# Designing a minibinder for adenosylcobinamide kinase

The target is bacterial adenosylcobinamide kinase: MDSKLILVTGGARSGKSSFSERLILESCRRPAYVATCPVLDAETAERIRLHRARREAGNWITVEEETDLAAAFDRAEAARADGVLVDCLTLWINNLLYRNPEFSEQGMRETLAELLPRMRCFPGPAVLVLNEVGLGLVPETPLGRRFRDLSGRCGQLVAAEADELYFVVCGIPQRIK

The starting binder, and first template, is: SDEVERLEARTLEIAAGAAEDPEEALRKLLAIDDRLEELYGEADEGDKKRFRKIKKAIELAFFFIIITIVMIDSQ

In silico complex, binder last:
Amino acid sequence: MDSKLILVTGGARSGKSSFSERLILESCRRPAYVATCPVLDAETAERIRLHRARREAGNWITVEEETDLAAAFDRAEAARADGVLVDCLTLWINNLLYRNPEFSEQGMRETLAELLPRMRCFPGPAVLVLNEVGLGLVPETPLGRRFRDLSGRCGQLVAAEADELYFVVCGIPQRIK
Amino acid sequence: SDEVERLEARTLEIAAGAAEDPEEALRKLLAIDDRLEELYGEADEGDKKRFRKIKKAIELAFFFIIITIVMIDSQ
């Protein structure tokens, strides 16, 4: 079982989630889907429920985890998953910032310094999805700047450790690394 | 005062319509946050309390809008 860290990026509605699912399903028989979307109200709860049901009909192991991705990988390994898809890092960053509005770039560095070694030791491929929401959509306000900076730093640090990097545009994946 | 009251009303209006165009709503709410920062230094205590209320509403709306945008992207 070959460990492999893959980062998939792209803009809103680029097809990056579909590509990431296909990428995992091409090599894995028991993939784990790490869902980072929090339940904030009844409408989002229903969307999450529908997405989960669709995935579980397709043989995914669902791991719901808003913040502790290392624990999510532990649970995936304990369930004997042969691959992991994290969908997505963007919401993970949003969750960290929501829980601690003072979360900083140094905090991101420290978090990833612990997390990346864990993900690289997983016995199978790990695909991480990062949404390019911050490209032109986040105004120059203190909160918007912090979210944009954390997302950019996260992307840089993950890409530096990743074995593969894809950018998905208009449904077409481009391999960058 | 008058501008602060208009910003509060506008914040509520934008948040109420966010589901229809969350990216536009986000841009508008963050622009209001910018304007509040400009006004804060000159504000009296009544306006400062209203500013804090508006900023909290914007922060909560920000996190919800990001979730909505990402959820639409995931289909």
């Amino acid at each position: 079982m070959d460990s492999k860290l893959i980062l998939v990026t792209g803009g809103a509605r680029s097809g990056k989630s579909s590509f990431s699912e296909r990428l995992i399903l091409e090599s894995c028989r028991r993939p784990a889907y790490v869902a980072t979307c929090p339940v904030l109200d009844a409408e989002t709860a229903e969307r999450i429920r529908l997405h989960r049901a669709r995935r579980e009909a397709g043989n995914w192991i669902t791991v719901e985890e808003e913040t502790d991705l290392a624990a999510a990988f532990d649970r995936a390994e304990a369930a004997r998953a042969d691959g992991v898809l994290v969908d997505c890092l963007t919401l993970w960053i949003n969750n960290l910032l929501y829980r601690n509005p003072e979360f900083s770039e140094q905090g991101m560095r420290e978090t990833l310094a612990e997390l990346l070694p864990r993900m690289r030791c997983f016995p199978g491929p790990a695909v991480l999805v990062l949404n390019e929401v911050g490209l032109g959509l986040v105004p120059e306000t203190p909160l918007g700047r912090r979210f944009r900076d954390l997302s950019g730093r996260c992307g840089q640090l993950v890409a530096a450790e990743a074995d593969e990097l894809y950018f998905v545009v208009c449904g077409i994946p481009q391999r960058i690394k | 005062s008058d501008e602060v009251e208009r910003l509060e009303a506008r914040t509520l209006e934008i948040a109420a319509g966010a589901a229809e165009d969350p990216e536009e709503a986000l841009r508008k709410l963050l622009a209001i946050d910018d304007r509040l920062e400009e006004l804060y230094g000159e504000a009296d205590e009544g306006d400062k309390k209203r500013f804090r209320k508006i900023k909290k509403a914007i922060e909560l709306a920000f996190f919800f809008i990001i979730i909505t945008i990402v959820m639409i992207d995931s289909q």

Every structure and binding effect here is computed rather than measured.

## Step 1: I to V at position 66, V to L at 70, D to L at 73

Binder I66 rests against target N94 and F147, and binder V70 against target L91. Binder D73 touches target A12, hydrogen-bonds to R13 and N131, and forms a salt bridge with K16. Is this variant predicted to bind more strongly?

Prediction: No, it appears comparable, so the template stays. The binder sits differently, with all three new residues making little or no contact, which leaves the tie unexplained.

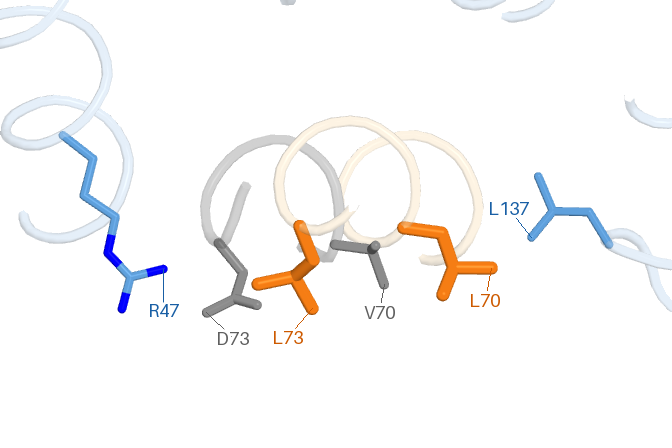
Binder mutations D73L and V70L near target R47 and L137, old binder overlaid on the new pose, with old side chains gray, new ones orange and target residues blue. Only one of the repeated predictions is pictured each time, with dashes for its possible hydrogen bonds; the discussion ignores those that don't recur across predictions.

## Step 2: I to W at position 67, D to Y at 73

Binder I67 nestles among target P38, L40 and L91, while binder D73 makes its polar bonds. What's the verdict on two aromatic replacements?

Prediction: Unfavourable, with weaker binding, and the template stays. No reliable binding arrangement emerges, possibly because the rings are too bulky.

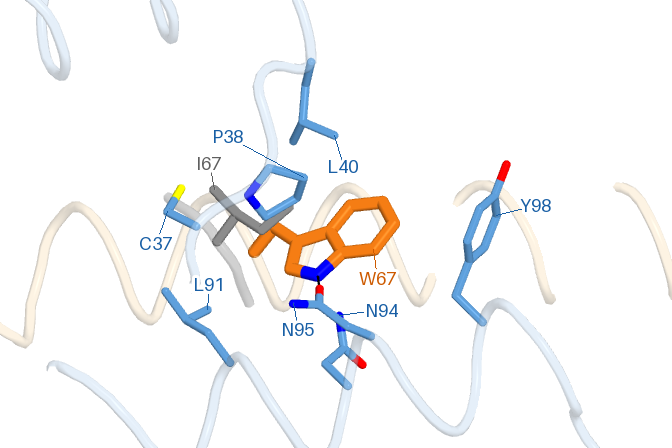
Binder mutation I67W with target P38, L40 and L91.

## Step 3: D to S at position 33, F to T at 63, M to W at 71

Binder D33 grazes target T141 and P142, binder F63 meets target N94, L97 and Y98, and binder M71 meets target C37 and R47. Before I order these mutations, do they hurt binding?

Prediction: Yes, binding suffers, and they are dropped. The binder's placement becomes uncertain. Losing the ring at 63 or crowding position 71 could be responsible.

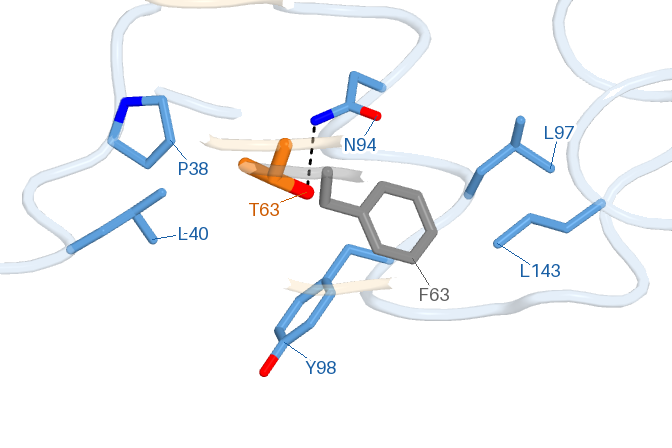
Binder mutation F63T with target N94, L97 and Y98.

## Step 4: T to L at position 68, M to L at 71

Binder T68 brushes target R47, and binder M71 lies against target C37 and R47. Do two leucines weaken binding?

Prediction: No, they strengthen it, and both join the template. The contacts stay the same and don't explain the gain, though leucine may stabilize the binder's third helix.

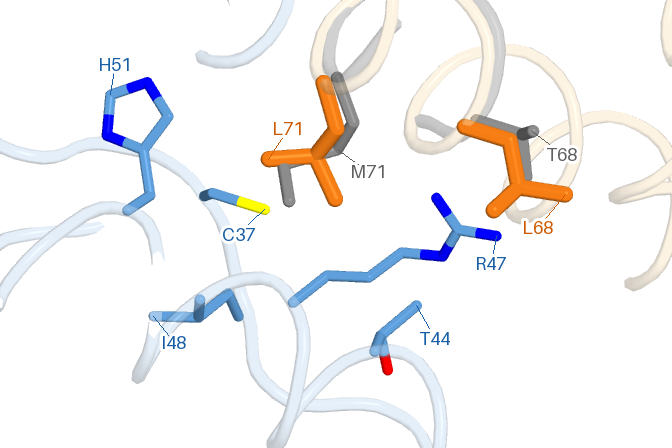
Binder mutations M71L and T68L with target C37 and R47.

## Step 5: L to K at position 30, F to H at 63, Q to R at 75

Binder L30 touches target P139 and T141, binder F63 contacts target N94, L97, Y98 and L143, and binder Q75 skims target R54. Do these mutations tighten or loosen the modelled complex?

Prediction: They loosen it greatly, and the template stays. No convincing placement is found. A charge at 30 may spoil nonpolar packing, but no mutation's effect is isolated.

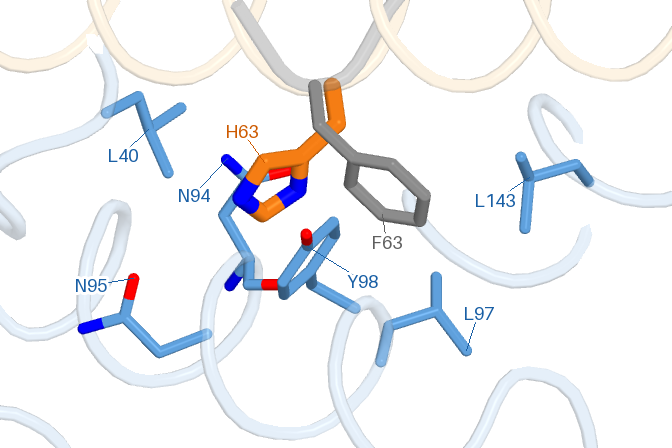
Binder mutation F63H, overlaid on the earlier pose, with target N94, N95 and Y98.

## Step 6: I to H at position 67, D to N at 73

Binder I67 occupies the target's P38, L40 and L91 patch, and binder D73 pairs with target K16. Is this variant predicted to bind more strongly?

Prediction: No, it appears weaker and is set aside. The model cannot place it reliably. Histidine probably suits the greasy patch poorly, and asparagine cannot form a salt bridge.

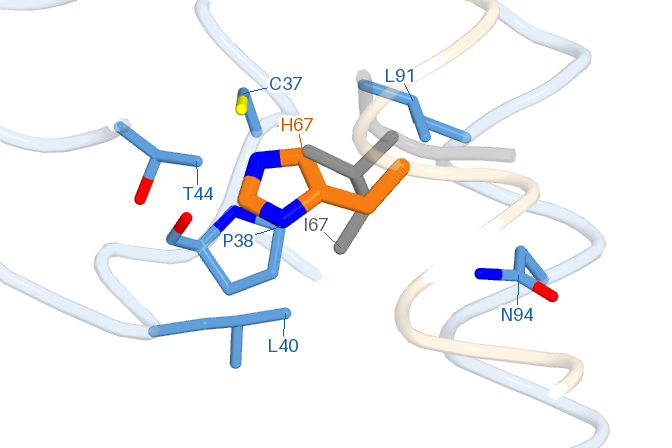
Binder mutation I67H with target P38, L40 and L91.

## Step 7: L to K at position 60, F to H at 63

Binder L60 and F63 both lean on target Y98, with F63 also reaching target N94, L97 and L143. What's the verdict on this pair?

Prediction: Favourable, as binding improves greatly, and both enter the template. Binder K60 and H63 still meet target Y98, and H63 keeps the backbone hydrogen bond to target N94 while adding a bond to N95. The binder's second helix gains contacts with target L135, T141 and G144, although binder D73 loses its salt bridge.

Histidine may suit this partly polar site by offering a ring that can hydrogen-bond. It also appears in step 5, so the accompanying mutations evidently matter.

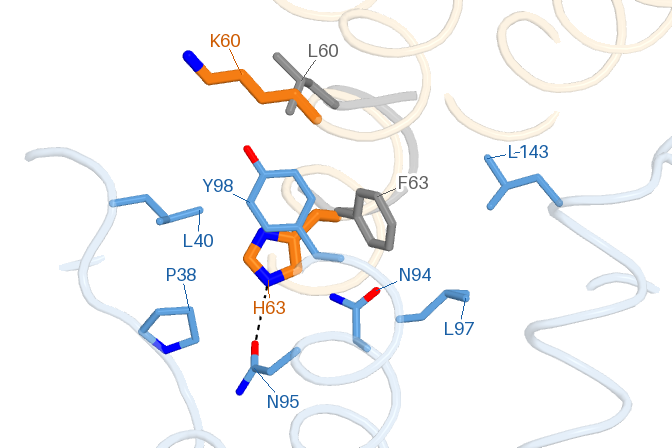
Binder mutations F63H and L60K with target N94, N95 and Y98.

## Step 8: L to F at position 26, L to E at 30

Binder L26 touches target L135, and binder L30 touches target V138 and G144. Before this pair goes on the order sheet, does it hurt binding?

Prediction: Yes, binding suffers, and neither is kept. The binder shifts, bringing its F26 to target L137 and P139 and its E30 to P139, and loses its hydrogen bond to target T141. Glutamate plausibly fits this nonpolar loop poorly.

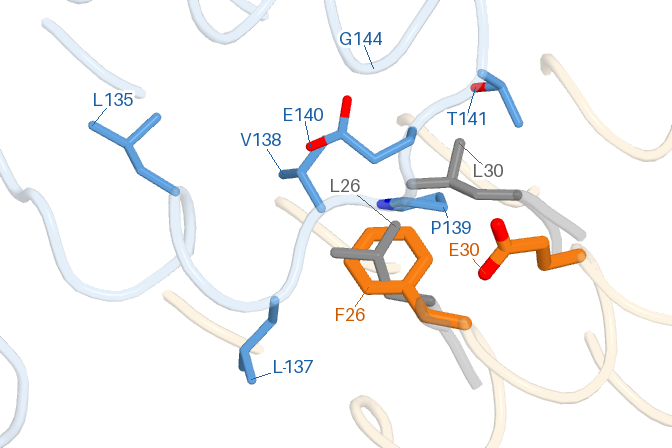
Binder mutations L30E and L26F with target L135, L137, V138 and P139.

## Step 9: E to G at position 24, H to K at 63

Binder E24 has no lasting target contact, while binder H63 engages target N94, N95 and Y98. Do these mutations weaken binding?

Prediction: Yes, severely, so the template stays. Binder K63 reaches target P38 and L40 but lacks the N95 bond, and contacts with target L135 and T141 disappear. Losing the ring may matter, and glycine may destabilize the second helix.

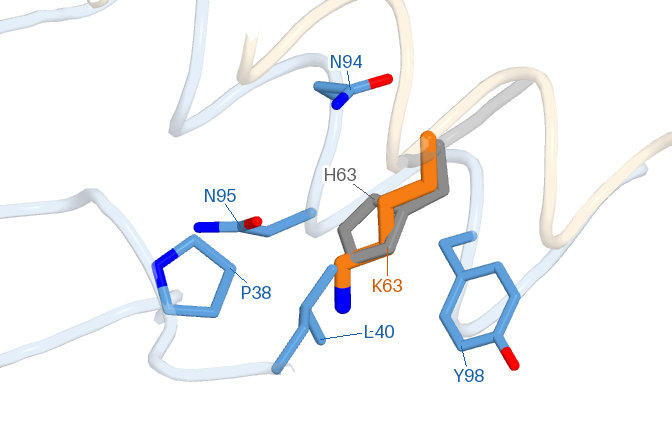
Binder mutation H63K with target P38, L40, N95 and Y98.

## Step 10: F to K at position 62, I to E at 67

Binder F62 covers target L143 and F147, and binder I67 covers target P38 and L40. Do charges here tighten or loosen the modelled complex?

Prediction: They loosen it sharply and are discarded. No dependable arrangement emerges, probably because burying charges against hydrophobic surfaces is costly.

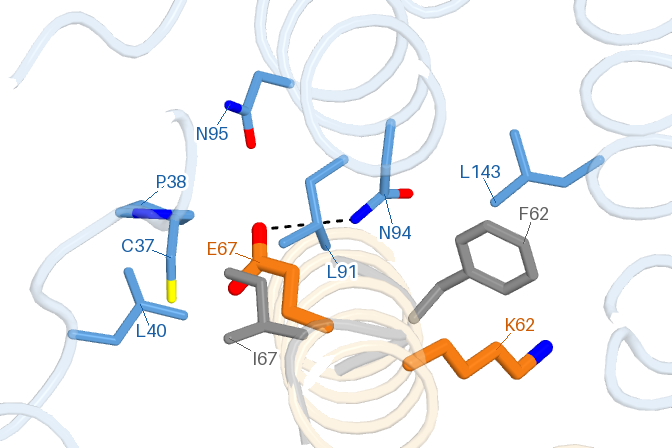
Binder mutations I67E and F62K with target P38, L40 and L143.

## Step 11: D to W at position 33, V to H at 70

Binder D33 hydrogen-bonds to target T141, and binder V70 sits against target L91. Is this variant predicted to bind more strongly?

Prediction: No, it appears far weaker, and the template stays. Binder W33 touches target T141 and P142 without the hydrogen bond, and binder H70 meets target C88 and L91. The lost bond or a buried polar ring could explain the drop.

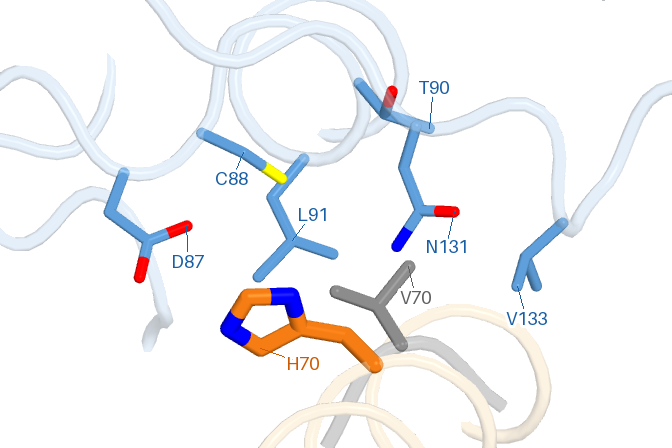
Binder mutation V70H with target C88 and L91.

## Step 12: F to Y at position 62, Q to Y at 75

Binder F62 rests on target L143 and F147, while binder Q75 grazes target R13 and R47. What's the verdict on two tyrosines?

Prediction: Unfavourable, with much weaker binding, and neither is kept. Binder Y62 retains both partners and Y75 makes only glancing contacts, while binder L26 and F64 lose target L135 and L40, respectively. A hydroxyl at 62 may be unwelcome in this hydrophobic spot.

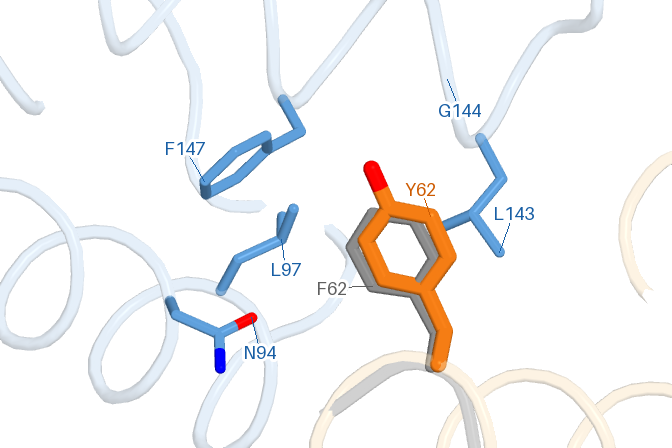
Binder mutation F62Y with target L143 and F147.

## Step 13: E to R at position 23, I to V at 58, F to Y at 64

Binder E23 now lacks a stable contact, binder I58 brushes target L143, and binder F64 meets target L40 and D41. Before I order this trio, does it hurt binding?

Prediction: No, it actually helps, and all three join the template. Binder R23 hydrogen-bonds to the backbone of target V133. Binder Y64 adds a hydrogen bond to target D41 and packing against T44, while binder V58 stays peripheral. The new bonds may share the credit.

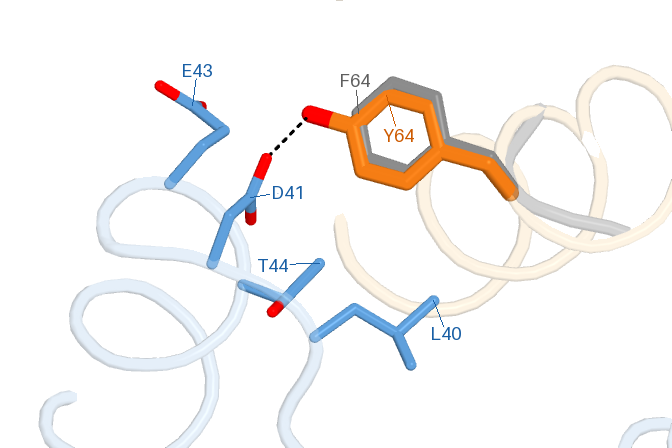
Binder mutation F64Y with target L40, D41 and T44.

## Step 14: R to V at position 23, D to T at 34, I to D at 66

Binder R23 bonds to target V133, binder D34 touches target T141, and binder I66 contacts target N94 and F147. Do these mutations weaken binding?

Prediction: Yes, drastically, and they are dropped. The binder has no trustworthy placement. Likely causes include a charge beside target F147 and the loss of arginine's hydrogen bond.

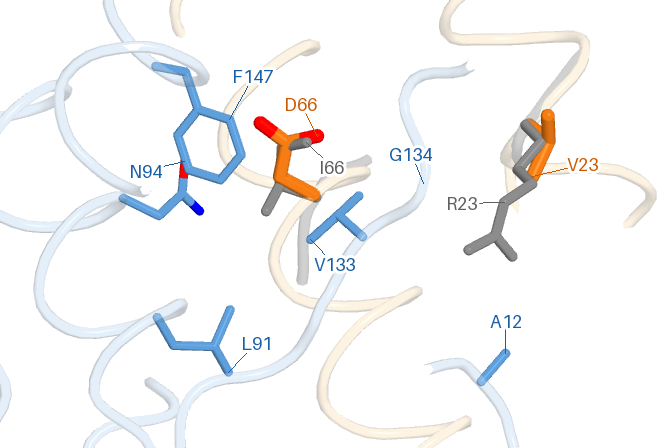
Binder mutations I66D and R23V, overlaid on the earlier pose, with target N94, V133 and F147.

## Step 15: E to D at position 37, E to Q at 59, I to D at 72

Binder E37, E59 and I72 touch target P142, P101 and R47, respectively. Do these mutations tighten or loosen the modelled complex?

Prediction: Neither; binding looks about the same, and the template stays. Binder D72 gains a salt bridge with target R47 and a backbone hydrogen bond to R13. Binder Q59 keeps its contact, while D37 nearly loses its own. Gains and losses may cancel.

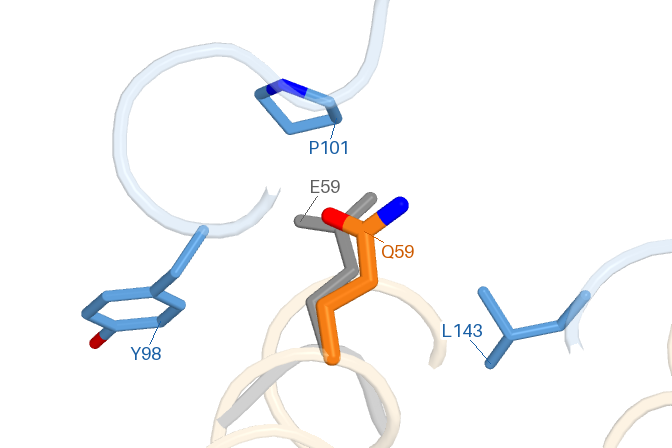
Binder mutation E59Q with target Y98, P101 and L143.

## Step 16: E to W at position 59, D to I at 73, Q to Y at 75

Binder E59 touches target P101, binder D73 meets target A12 and the R13 backbone, and binder Q75 skims target R13, H51 and R54. Is this variant predicted to bind more strongly?

Prediction: No, it appears weaker and is not kept. Binder W59, I73 and Y75 add packing against target L143, N131 and H51, respectively, while binder E37 loses target P142. The contacts don't readily explain the decline.

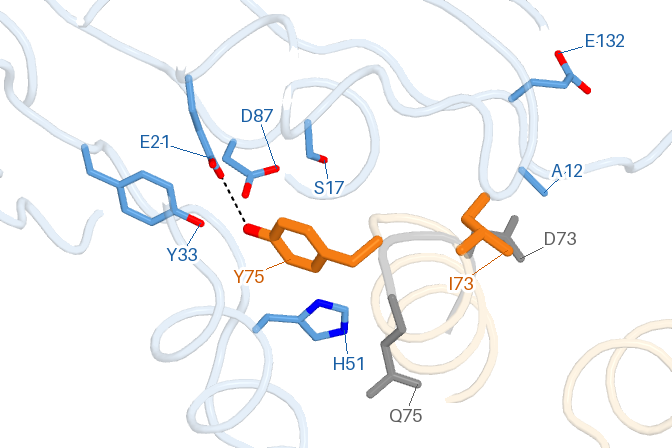
Binder mutations D73I and Q75Y with target A12 and H51.

## What does this target want from a binder?

The best design combines steps 4, 7 and 13 and is predicted to bind far better than the start: SDEVERLEARTLEIAAGAAEDPREALRKLLAIDDRLEELYGEADEGDKKRFRKIKKAVEKAFHYIIILIVLIDSQ

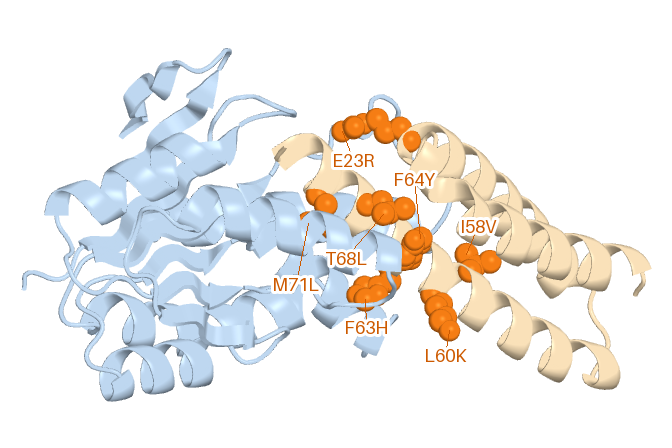
The final complex, target pale blue and binder pale orange, with side chains that differ from the start as orange spheres.

The predictions favor a hydrophobic face on the binder's third helix: F62 and I66 against target F147, I67 against target P38 and L40, V70 against target L91, and L71 against target C37, R47 and I48. Alongside these, they favor rings that hydrogen-bond, with binder H63 reaching target N95 and binder Y64 reaching target D41, while binder K60 lies against target Y98. On the second helix, they favor nonpolar L30 flanked by R23 and D33, which bond to target V133 and T141.

They disfavor variants with charges at binder positions 30, 62, 66 or 67, larger or more polar rings at 62, 67 or 70, or no ring at 63. Extra contacts alone don't ensure better predicted binding. Because every step combines mutations, each of these preferences remains an inference.